The target was a bacterial type II toxin of the RelE/ParE family: MTYTITILRRAQKELSDLPQDYYTRVRDEIRKLAEEPRPNGSKKLAGRSGWRIRVGSYRVVYEIDDASCLIIIMHIGHRRDVYR

The starting binder was an antibody Fv: VH: QVQLQESGPGLVKPSETLSLTCTVSGGSISSGGYEWGWIRQPPGKGLEWIGSILNRRFTYYNPSLKSRVTISVDTSKNQFSLKMNSMTAADTAVYYCARWNQALTIGPGLSDIYYIDYWGQGTLVTVSS VL: QSALTQPPSVSGAPGQRVAISCTGSSADIDAYTYFHWYQQLPRTAPKLLIYGNSKRPSGVPDRFSGSQSGTSASLVITGLQPEDEADYFCQSDNYSTEGEVFGTGTKVTVL

Modelled complex:
């Protein structure tokens, strides 16, 4: 089952601001969510809606709508900053 | 194919509120990954983005219009709407509804992009006493 | 809000090549910015012509091509035909506003 990935406009800017090697790695991990929304190492966020995956020092925060087969990429940022 | 059709008044008095509706056919406004929104064009002039709504939740507005614009969705009618308060003669324009596609899958290394793949036919709104 | 700058008009004879520039501010445009182009025939709504700098949707003739260099984009029409007489608008994202910006528009006249 393949999910549609939608990236919020703010998250697109956060992705484009990553260092080049992290940009590629994060983009590739985001694309994989279409085939597996809850990959190994994903975690549901405590106290807020959404999920996150890790790519080195960076985190991708996203929501999953299983009924619509939709993933919404909410934030991309360094682990110290992304949960604010 | 998806078709978009604007409806609403062609004449609005100064200081009144414009309400326009866009009816979507050949597709569902509830489909994920699309933004739905509005663009206007004063007679003989260029295009100005007004705003859009993503997945019925996330609204984006042109900062110059944000204080007086609301975009909303009615999924039961497969429609989305524009409300613009405090109209003036400067707001006289052809108003288009549109769908933005997000092309996430364009090649490795691409940040994807919002481009308009379907436009309504446009409706002239004149602001006059 | 800044518009993308386009020449107000260009012209060419049938069969010729014309090019339309679209230039953004380096303050608003980064290395991952994409440009899109719309054709607006007289008294009609705009229609998608080029997206993602250079991609043509189905039904757009290959005499239309697009490219990007730095903060600028270019639309090229080769083999200019009378039906190409129209207004052409570029568009890009503006990340600082989380929104869209259009070019000022270019009228193509076929002589």
């Amino acid at each position: 089952m393949t999910y549609t990935i939608t990236i919020l406009r703010r998250a697109q800017k956060e992705l484009s601001d990553l260092p080049q090697d992290y940009y590629t790695r994060v983009r590739d991990e985001i694309r994989k969510l279409a085939e597996e929304p809850r990959p190994n190492g994903s975690k549901k966020l405590a106290g807020r809606s959404g999920w996150r995956i890790r790519v080195g020092s960076y985190r991708v925060v996203y929501e999953i709508d299983d009924a619509s087969c939709l993933i919404i990429i909410m934030h991309i940022g360094h682990r110290r900053d992304v949960y604010r | 194919q998806v078709q978009l059709q604007e409806s609403g008044p062609g004449l609005v008095k100064p200081s009144e509120t414009l309400s326009l509706t866009c009816t979507v056919s050949g597709g569902s406004i509830s489909s994920g990954g699309y933004e739905w929104g509005w663009i206007r064009q004063p007679p003989g002039k260029g295009l100005e983005w007004i705003g859009s709504i993503l997945n019925r939740r996330f609204t984006y507005y042109n900062p110059s219009l944000k204080s007086r614009v609301t975009i909303s969705v009615d999924t039961s009618k497969n429609q989305f709407s524009l409300k613009m308060n405090s109209m003036t003669a400067a707001d006289t324009a052809v108003y288009y509804c549109a769908r933005w596609n997000q092309a996430l899958t364009i090649g490795p290394g691409l940040s994807d992009i919002y481009y308009i793949d379907y436009w309504g036919q446009g409706t002239l709104v004149t602001v006059s006493s | 809000q800044s518009a993308l700058t386009q020449p107000p008009s260009v012209s060419g004879a049938p069969g010729q090549r014309v090019a339309i520039s679209c230039t953004g501010s380096s303050a608003d445009i980064d290395a991952y910015t994409y440009f899109h182009w719309y054709q607006q025939l007289p008294r009609t709504a705009p229609k998608l012509l080029i997206y993602g700098n250079s991609k043509r949707p189905s039904g757009v003739p290959d005499r239309f091509s697009g490219s990007q260099s730095g903060t600028s984009a270019s639309l090229v029409i080769t083999g200019l035909q009378p039906e190409d007489e129209a207004d052409y608008f570029c568009q890009s994202d503006n990340y600082s506003t989380e929104g869209e910006v259009f070019g000022t528009g270019t009228k193509v006249t076929v002589l």

The site covered a strand, Ile5 to Ile7, the adjoining helix carrying Arg9, Gln12 and Lys13, neighbouring strands with Glu63, Ile72 and Met74, and a helix running past Tyr23 to Arg31. Those are all target residues. Binder residues always carry HC or LC, for heavy or light chain, and are numbered sequentially along each chain. All the structures and binding outcomes I describe came from computation, and none was measured.

We began in CDR-L3 with LC Gly99Trp + LC Glu100Gln. The glycine grazed Arg9, and the glutamate formed a salt bridge with it. My best guess from the modelling was that the pair greatly weakened binding. No reliable pose emerged. Crowding or lost charge beside Arg9 could each have been responsible.

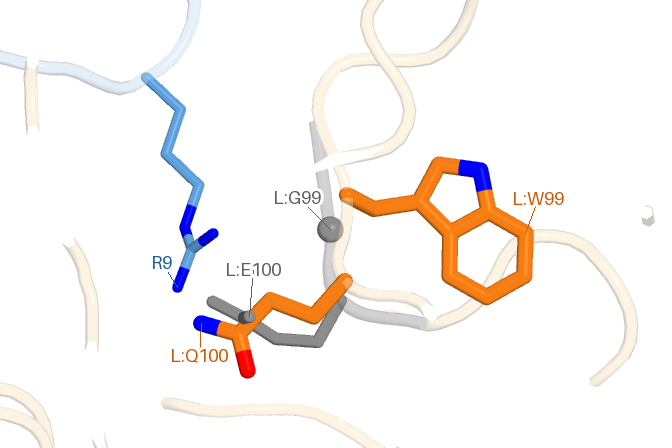
LC Gly99Trp + LC Glu100Gln near target Arg9, with old side chains gray, new ones orange and target residues blue. These views use one predicted model apiece and draw its polar contacts as dashes; only those that persist from model to model count as bonds in the text.

HC Tyr60Asp changed a CDR-H2 residue that lay against Arg9 and hydrogen-bonded to its backbone. Applied to this binder, it yielded a much looser predicted binder, with no dependable pose. An acid near arginine sounds attractive, but aspartate probably lacked the ring's reach and flat surface.

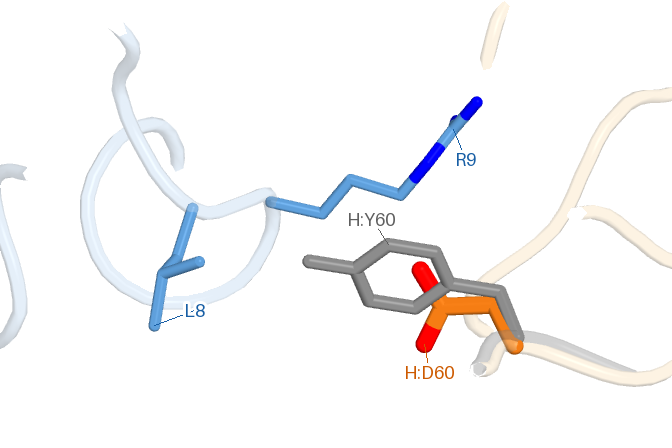
HC Tyr60Asp with target Leu8 and Arg9.

In the same loop, HC Leu54Phe replaced a leucine resting on Thr6. The calculation suggested far poorer binding. The complex could not be placed with confidence, perhaps because the larger, rigid ring did not fit against the strand.

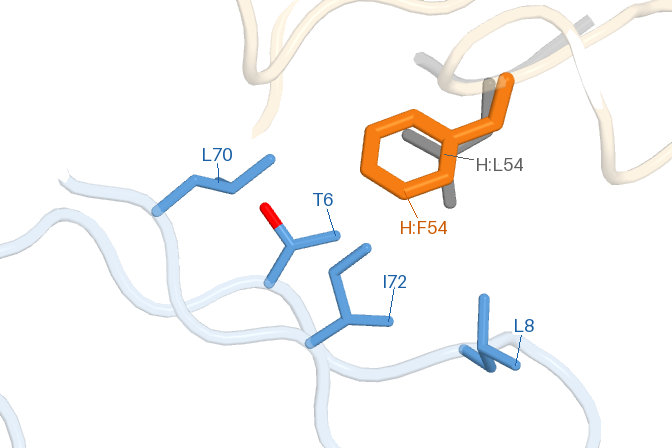
HC Leu54Phe with target Thr6, Leu8, Leu70 and Ile72.

HC Phe58His altered the ring that covered Leu8, Ile72 and Met74. The thing to know about this mutation was that it sharply weakened the predicted interaction. The pose became uncertain, and I inferred that a smaller, polar ring suited this greasy patch poorly.

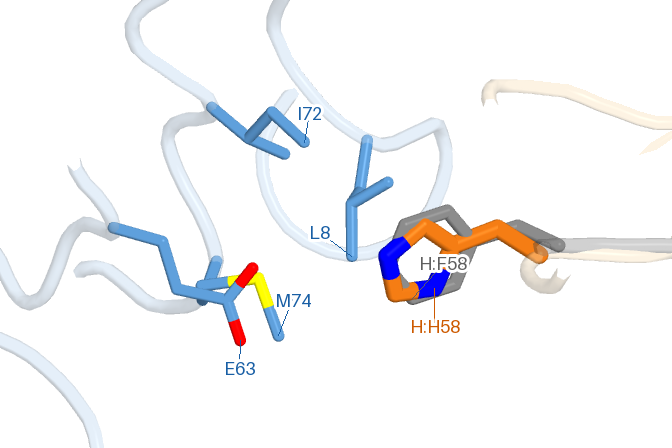
HC Phe58His with target Leu8, Glu63, Ile72 and Met74.

In CDR-H3, HC Leu104Val shortened a side chain that sat on Ile5 and Ile7. Predicted binding afterwards remained comparable, and the working design stayed as it was. Valine gave up that packing and made a backbone hydrogen bond to Arg31, while HC Gly107 lost its own. The changes may have roughly cancelled.

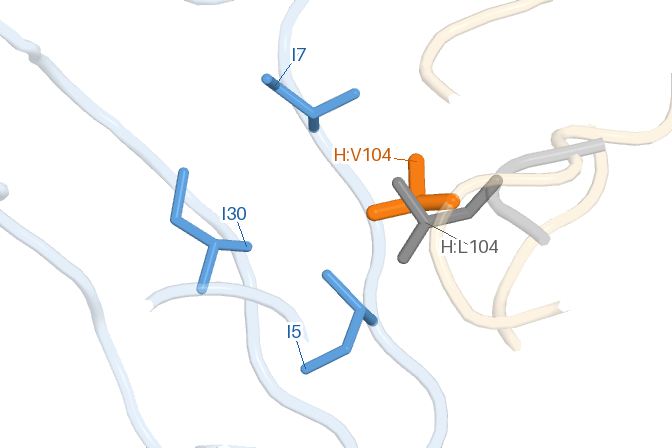
HC Leu104Val with target Ile5, Ile7 and Ile30.

LC Glu98Asp trimmed an acid that leaned on Arg9. Once it was introduced, the antibody became a far weaker binder in the model, without a trustworthy pose. The charge was unchanged, so length probably mattered.

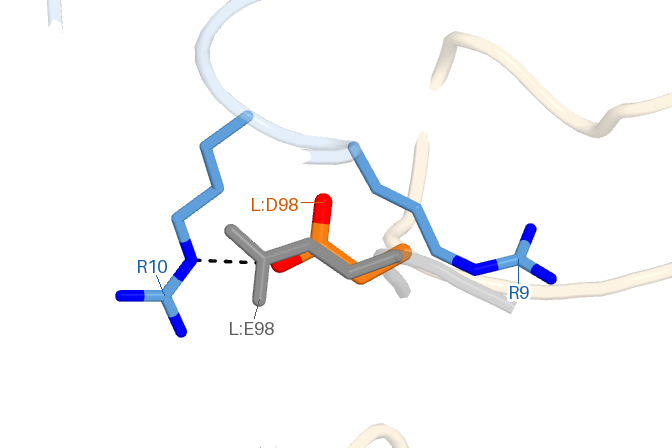
LC Glu98Asp with target Arg9 and Arg10.

HC Ser52Tyr enlarged a CDR-H2 residue that only brushed Arg9. Going by the prediction, my guess was that it weakened binding severely. No convincing pose remained, and I suspected there was too little room beside the arginine for another ring.

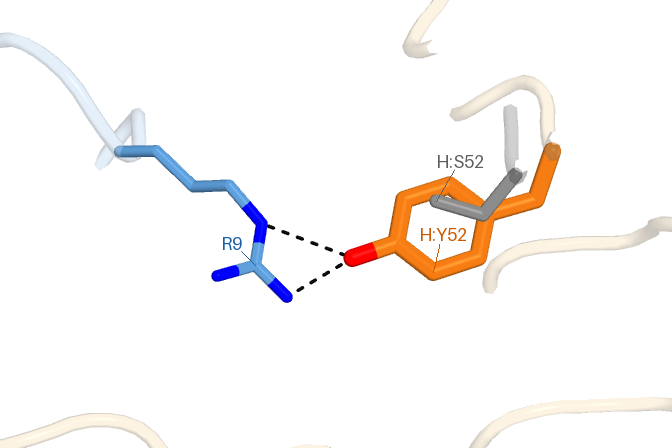
HC Ser52Tyr with target Arg9.

Next came HC Gly109Tyr + LC Glu100Gln. The CDR-H3 glycine skimmed Arg27, and the glutamate was salt-bridged to Arg9. Together they yielded a looser predicted binder with an unresolved pose. Both mutants lacking LC Glu100 had thus lost ground, which hinted that its charge mattered, but neither tested it alone.

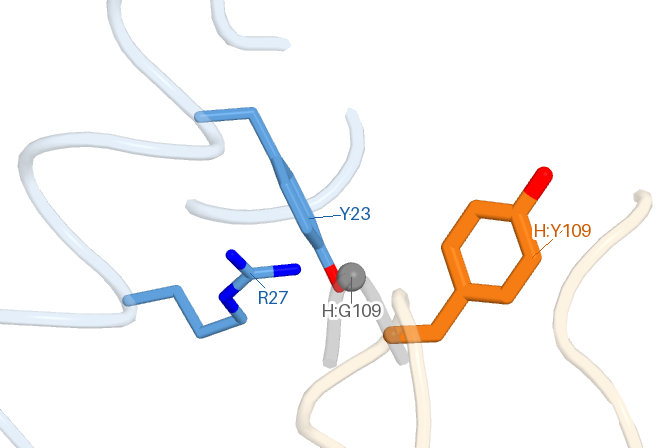
HC Gly109Tyr with target Tyr23 and Arg27.

LC Tyr95Pro replaced a CDR-L3 ring lying against Lys13. The modelling suggested better binding, and this mutant became the working design. Proline kept the Lys13 contact and LC Glu98 picked up Arg10, although HC Gly33, HC Leu54 and HC Gln102 lost contacts with Thr6. Proline may have stiffened the loop, but the contacts did not clearly explain the gain.

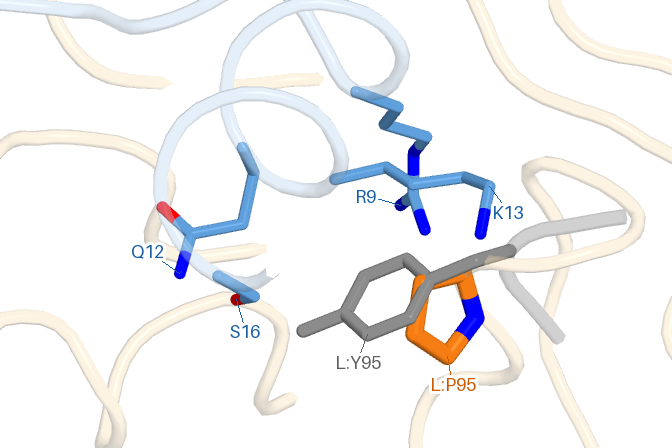
LC Tyr95Pro with target Arg9, Gln12, Lys13 and Ser16.

HC Phe58Trp + HC Ala103Tyr enlarged both the ring over Leu8, Ile72 and Met74 and an alanine at the fringe of Thr4 and Ile5. The main point was that the pair greatly weakened the computed interaction. No firm pose was found, and either bulky side chain might have pushed the surfaces apart.

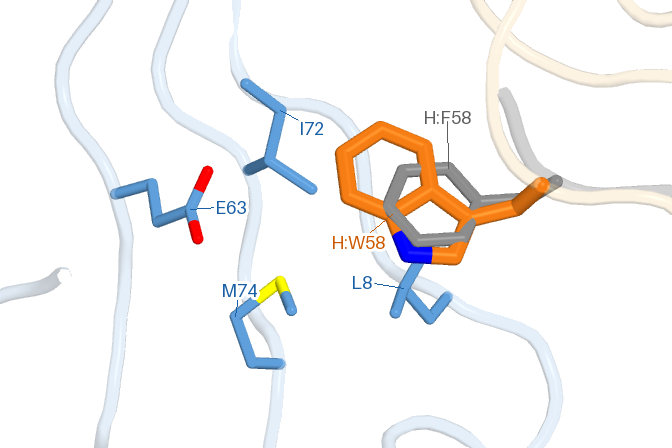
HC Phe58Trp with target Leu8, Glu63, Ile72 and Met74.

HC Asp112Thr changed a CDR-H3 residue that had no consistent target contact in the working design. Predicted binding improved greatly, and the mutation was carried forward. The pose shifted, with threonine packing against Ile7, hydrogen-bonding to its backbone and making a backbone hydrogen bond to Gln12. HC Leu110 gained contacts with Ile7 and Gln12, and HC Pro108 with Arg27, while HC Tyr60 and HC Gln102 lost hydrogen bonds. Threonine offers a methyl group and a hydroxyl without a charge to bury, which probably suited this hydrophobic strand edge.

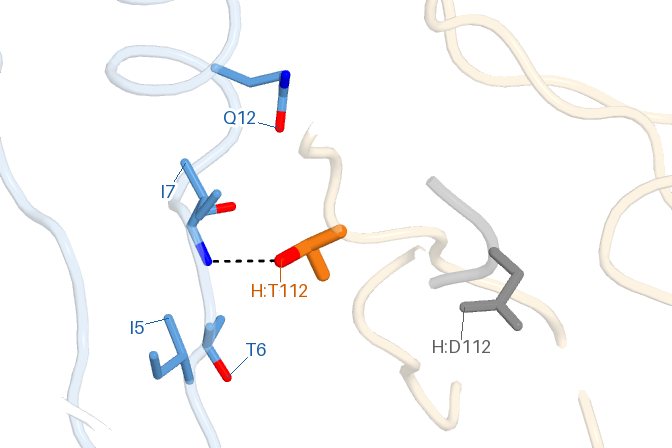
HC Asp112Thr with target Ile5, Thr6, Ile7 and Gln12.

HC Arg57Phe + HC Thr112Phe replaced that threonine on Ile7 and a CDR-H2 arginine salt-bridged to Glu63. Once both were in, the antibody became a much weaker predicted binder. HC Phe57 found no stable partner. HC Phe112 touched Ile5, Ile7, Gln12 and Leu15 but lacked the hydrogen bond to the Ile7 backbone, and HC Leu104 lost its hold on both isoleucines. The new packing apparently could not repay the losses, though the two mutations could not be separated.

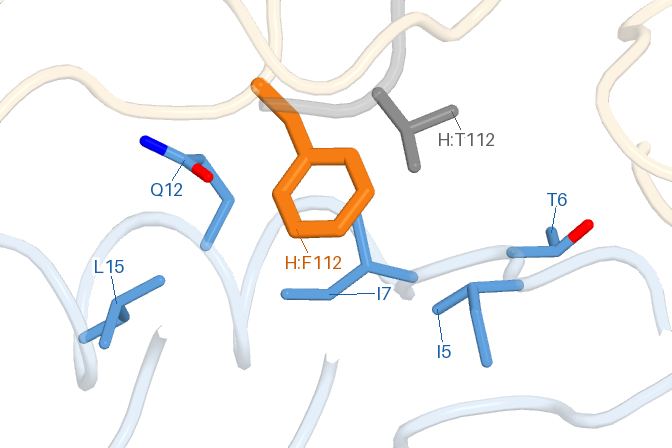
HC Thr112Phe with target Ile5, Thr6, Ile7, Gln12 and Leu15.

HC Arg57Gly removed the partner of Glu63 and changed nothing else. My reading of the prediction was that it weakened binding drastically. No credible pose survived. Glycine may also have loosened the loop, but the missing salt bridge was common to both mutants at this position.

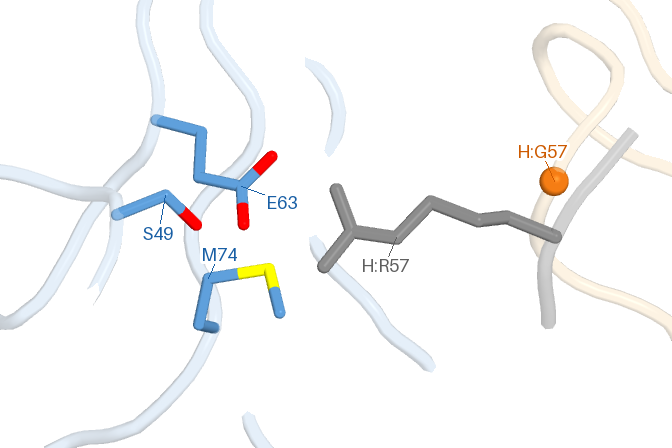
HC Arg57Gly with target Ser49, Glu63 and Met74.

HC Ser111His + LC Pro95Tyr changed a serine hydrogen-bonded to Gln12 and reverted the proline, which by then only grazed Lys13. The pair yielded a tighter predicted binder and became the working design. Both rings packed against Gln12, and the tyrosine also reached Arg9. HC Gly109 gained a backbone hydrogen bond to Arg31, while LC Tyr32 left Ser16 and Tyr23. Flanking Gln12 with rings may have helped, but neither mutation could take sole credit. The tyrosine had different partners than at the start, so its value may have depended on the pose.

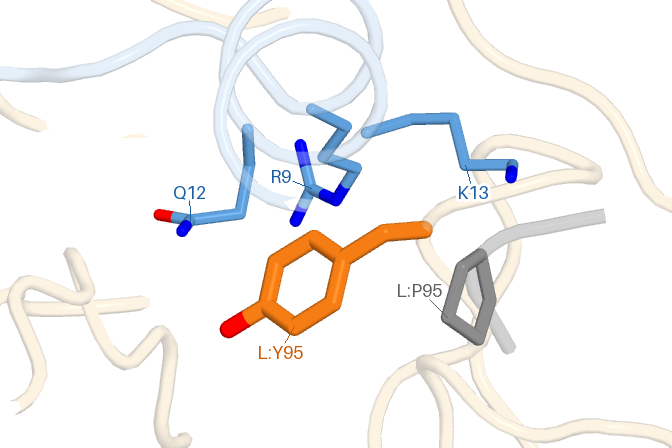
LC Pro95Tyr with target Arg9, Gln12 and Lys13.

HC His111Glu put an acid in place of the ring lying on Gln12. The computation suggested far poorer binding. Glutamate scarcely reached Gln12, and nearby CDR-H3 contacts with Thr6, Gln12 and Arg31 disappeared. Unlike neutral serine or histidine, it probably brought a charge with no partner and unsettled the loop.

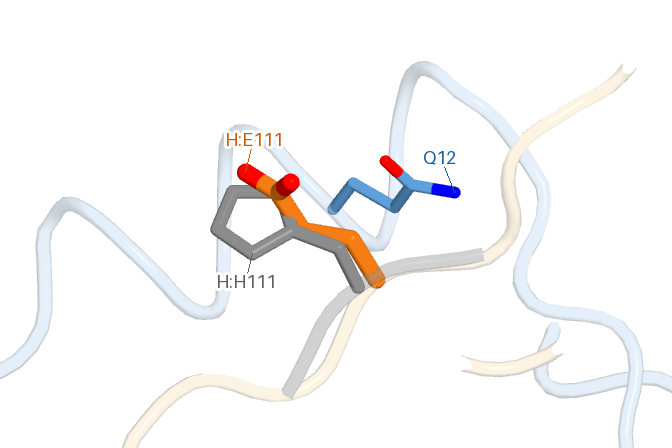
HC His111Glu with target Gln12.

HC Glu35Tyr + HC Pro108Gly changed a CDR-H1 acid salt-bridged to Arg9 and a proline whose backbone hydrogen-bonded to Arg27. What mattered here was that the pair markedly weakened the predicted interaction. Glycine kept the backbone bond, but tyrosine made only glancing contact with Leu8 and Arg9. CDR-H2 contacts rearranged, with HC Phe58 leaving Leu8 and HC Tyr60 leaving Arg9. I suspected the lost salt bridge, although a more flexible CDR-H3 could have contributed.

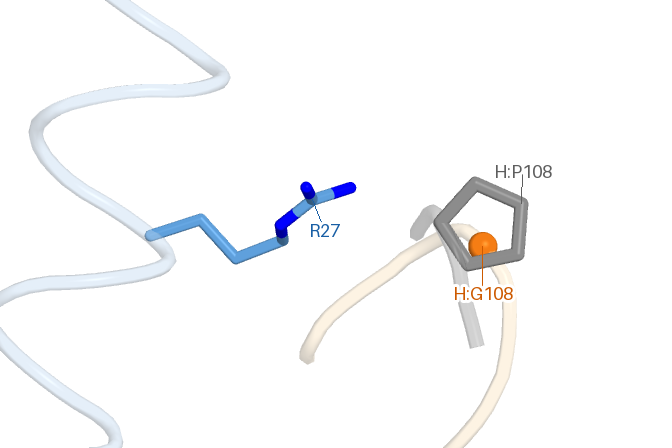
HC Pro108Gly with target Arg27.

The best design overall was therefore the starting antibody with HC Ser111His + HC Asp112Thr, its light chain back to the original. It had a confidently modelled interface and was predicted to bind far better than the start.

Its sequence was: VH: QVQLQESGPGLVKPSETLSLTCTVSGGSISSGGYEWGWIRQPPGKGLEWIGSILNRRFTYYNPSLKSRVTISVDTSKNQFSLKMNSMTAADTAVYYCARWNQALTIGPGLHTIYYIDYWGQGTLVTVSS VL: QSALTQPPSVSGAPGQRVAISCTGSSADIDAYTYFHWYQQLPRTAPKLLIYGNSKRPSGVPDRFSGSQSGTSASLVITGLQPEDEADYFCQSDNYSTEGEVFGTGTKVTVL

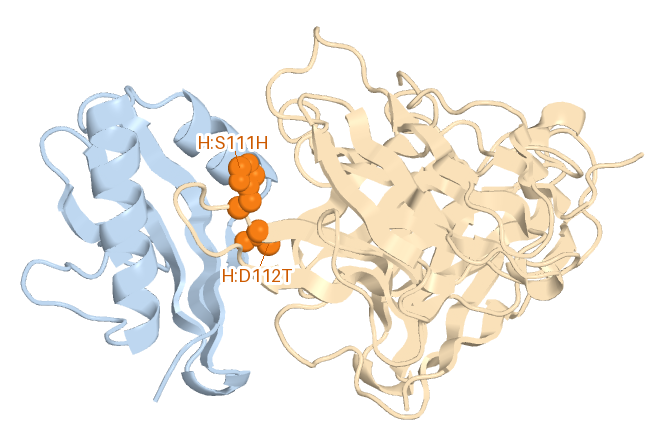
The whole final complex, with the target pale blue, the binder pale orange and side chains that differ from the start as orange spheres.

So what did this target want? The predictions favored surrounding Arg9 with acids, HC Glu35, LC Asp93, LC Glu98 and LC Glu100, together with the ring of HC Tyr60, although not all were tested singly. They favored arginine at HC 57 opposite Glu63, and phenylalanine at HC 58 over Leu8, Ile72 and Met74.

Along Ile7 and Gln12, they favored a small, neutral hydrogen-bonding side chain, threonine, at HC 112, and histidine at HC 111 in company with LC Tyr95. HC 104 tolerated leucine or valine. In the final model, HC Leu110 nestled among Ile7, Leu15 and Ile30, while the CDR-H3 backbone held Arg27 and Arg31.

The predictions argued against acids at HC 60, HC 111 and HC 112, against shortening LC Glu98 or removing HC Arg57, against a polar ring at HC 58, and against bulky aromatics at HC 52 and HC 54.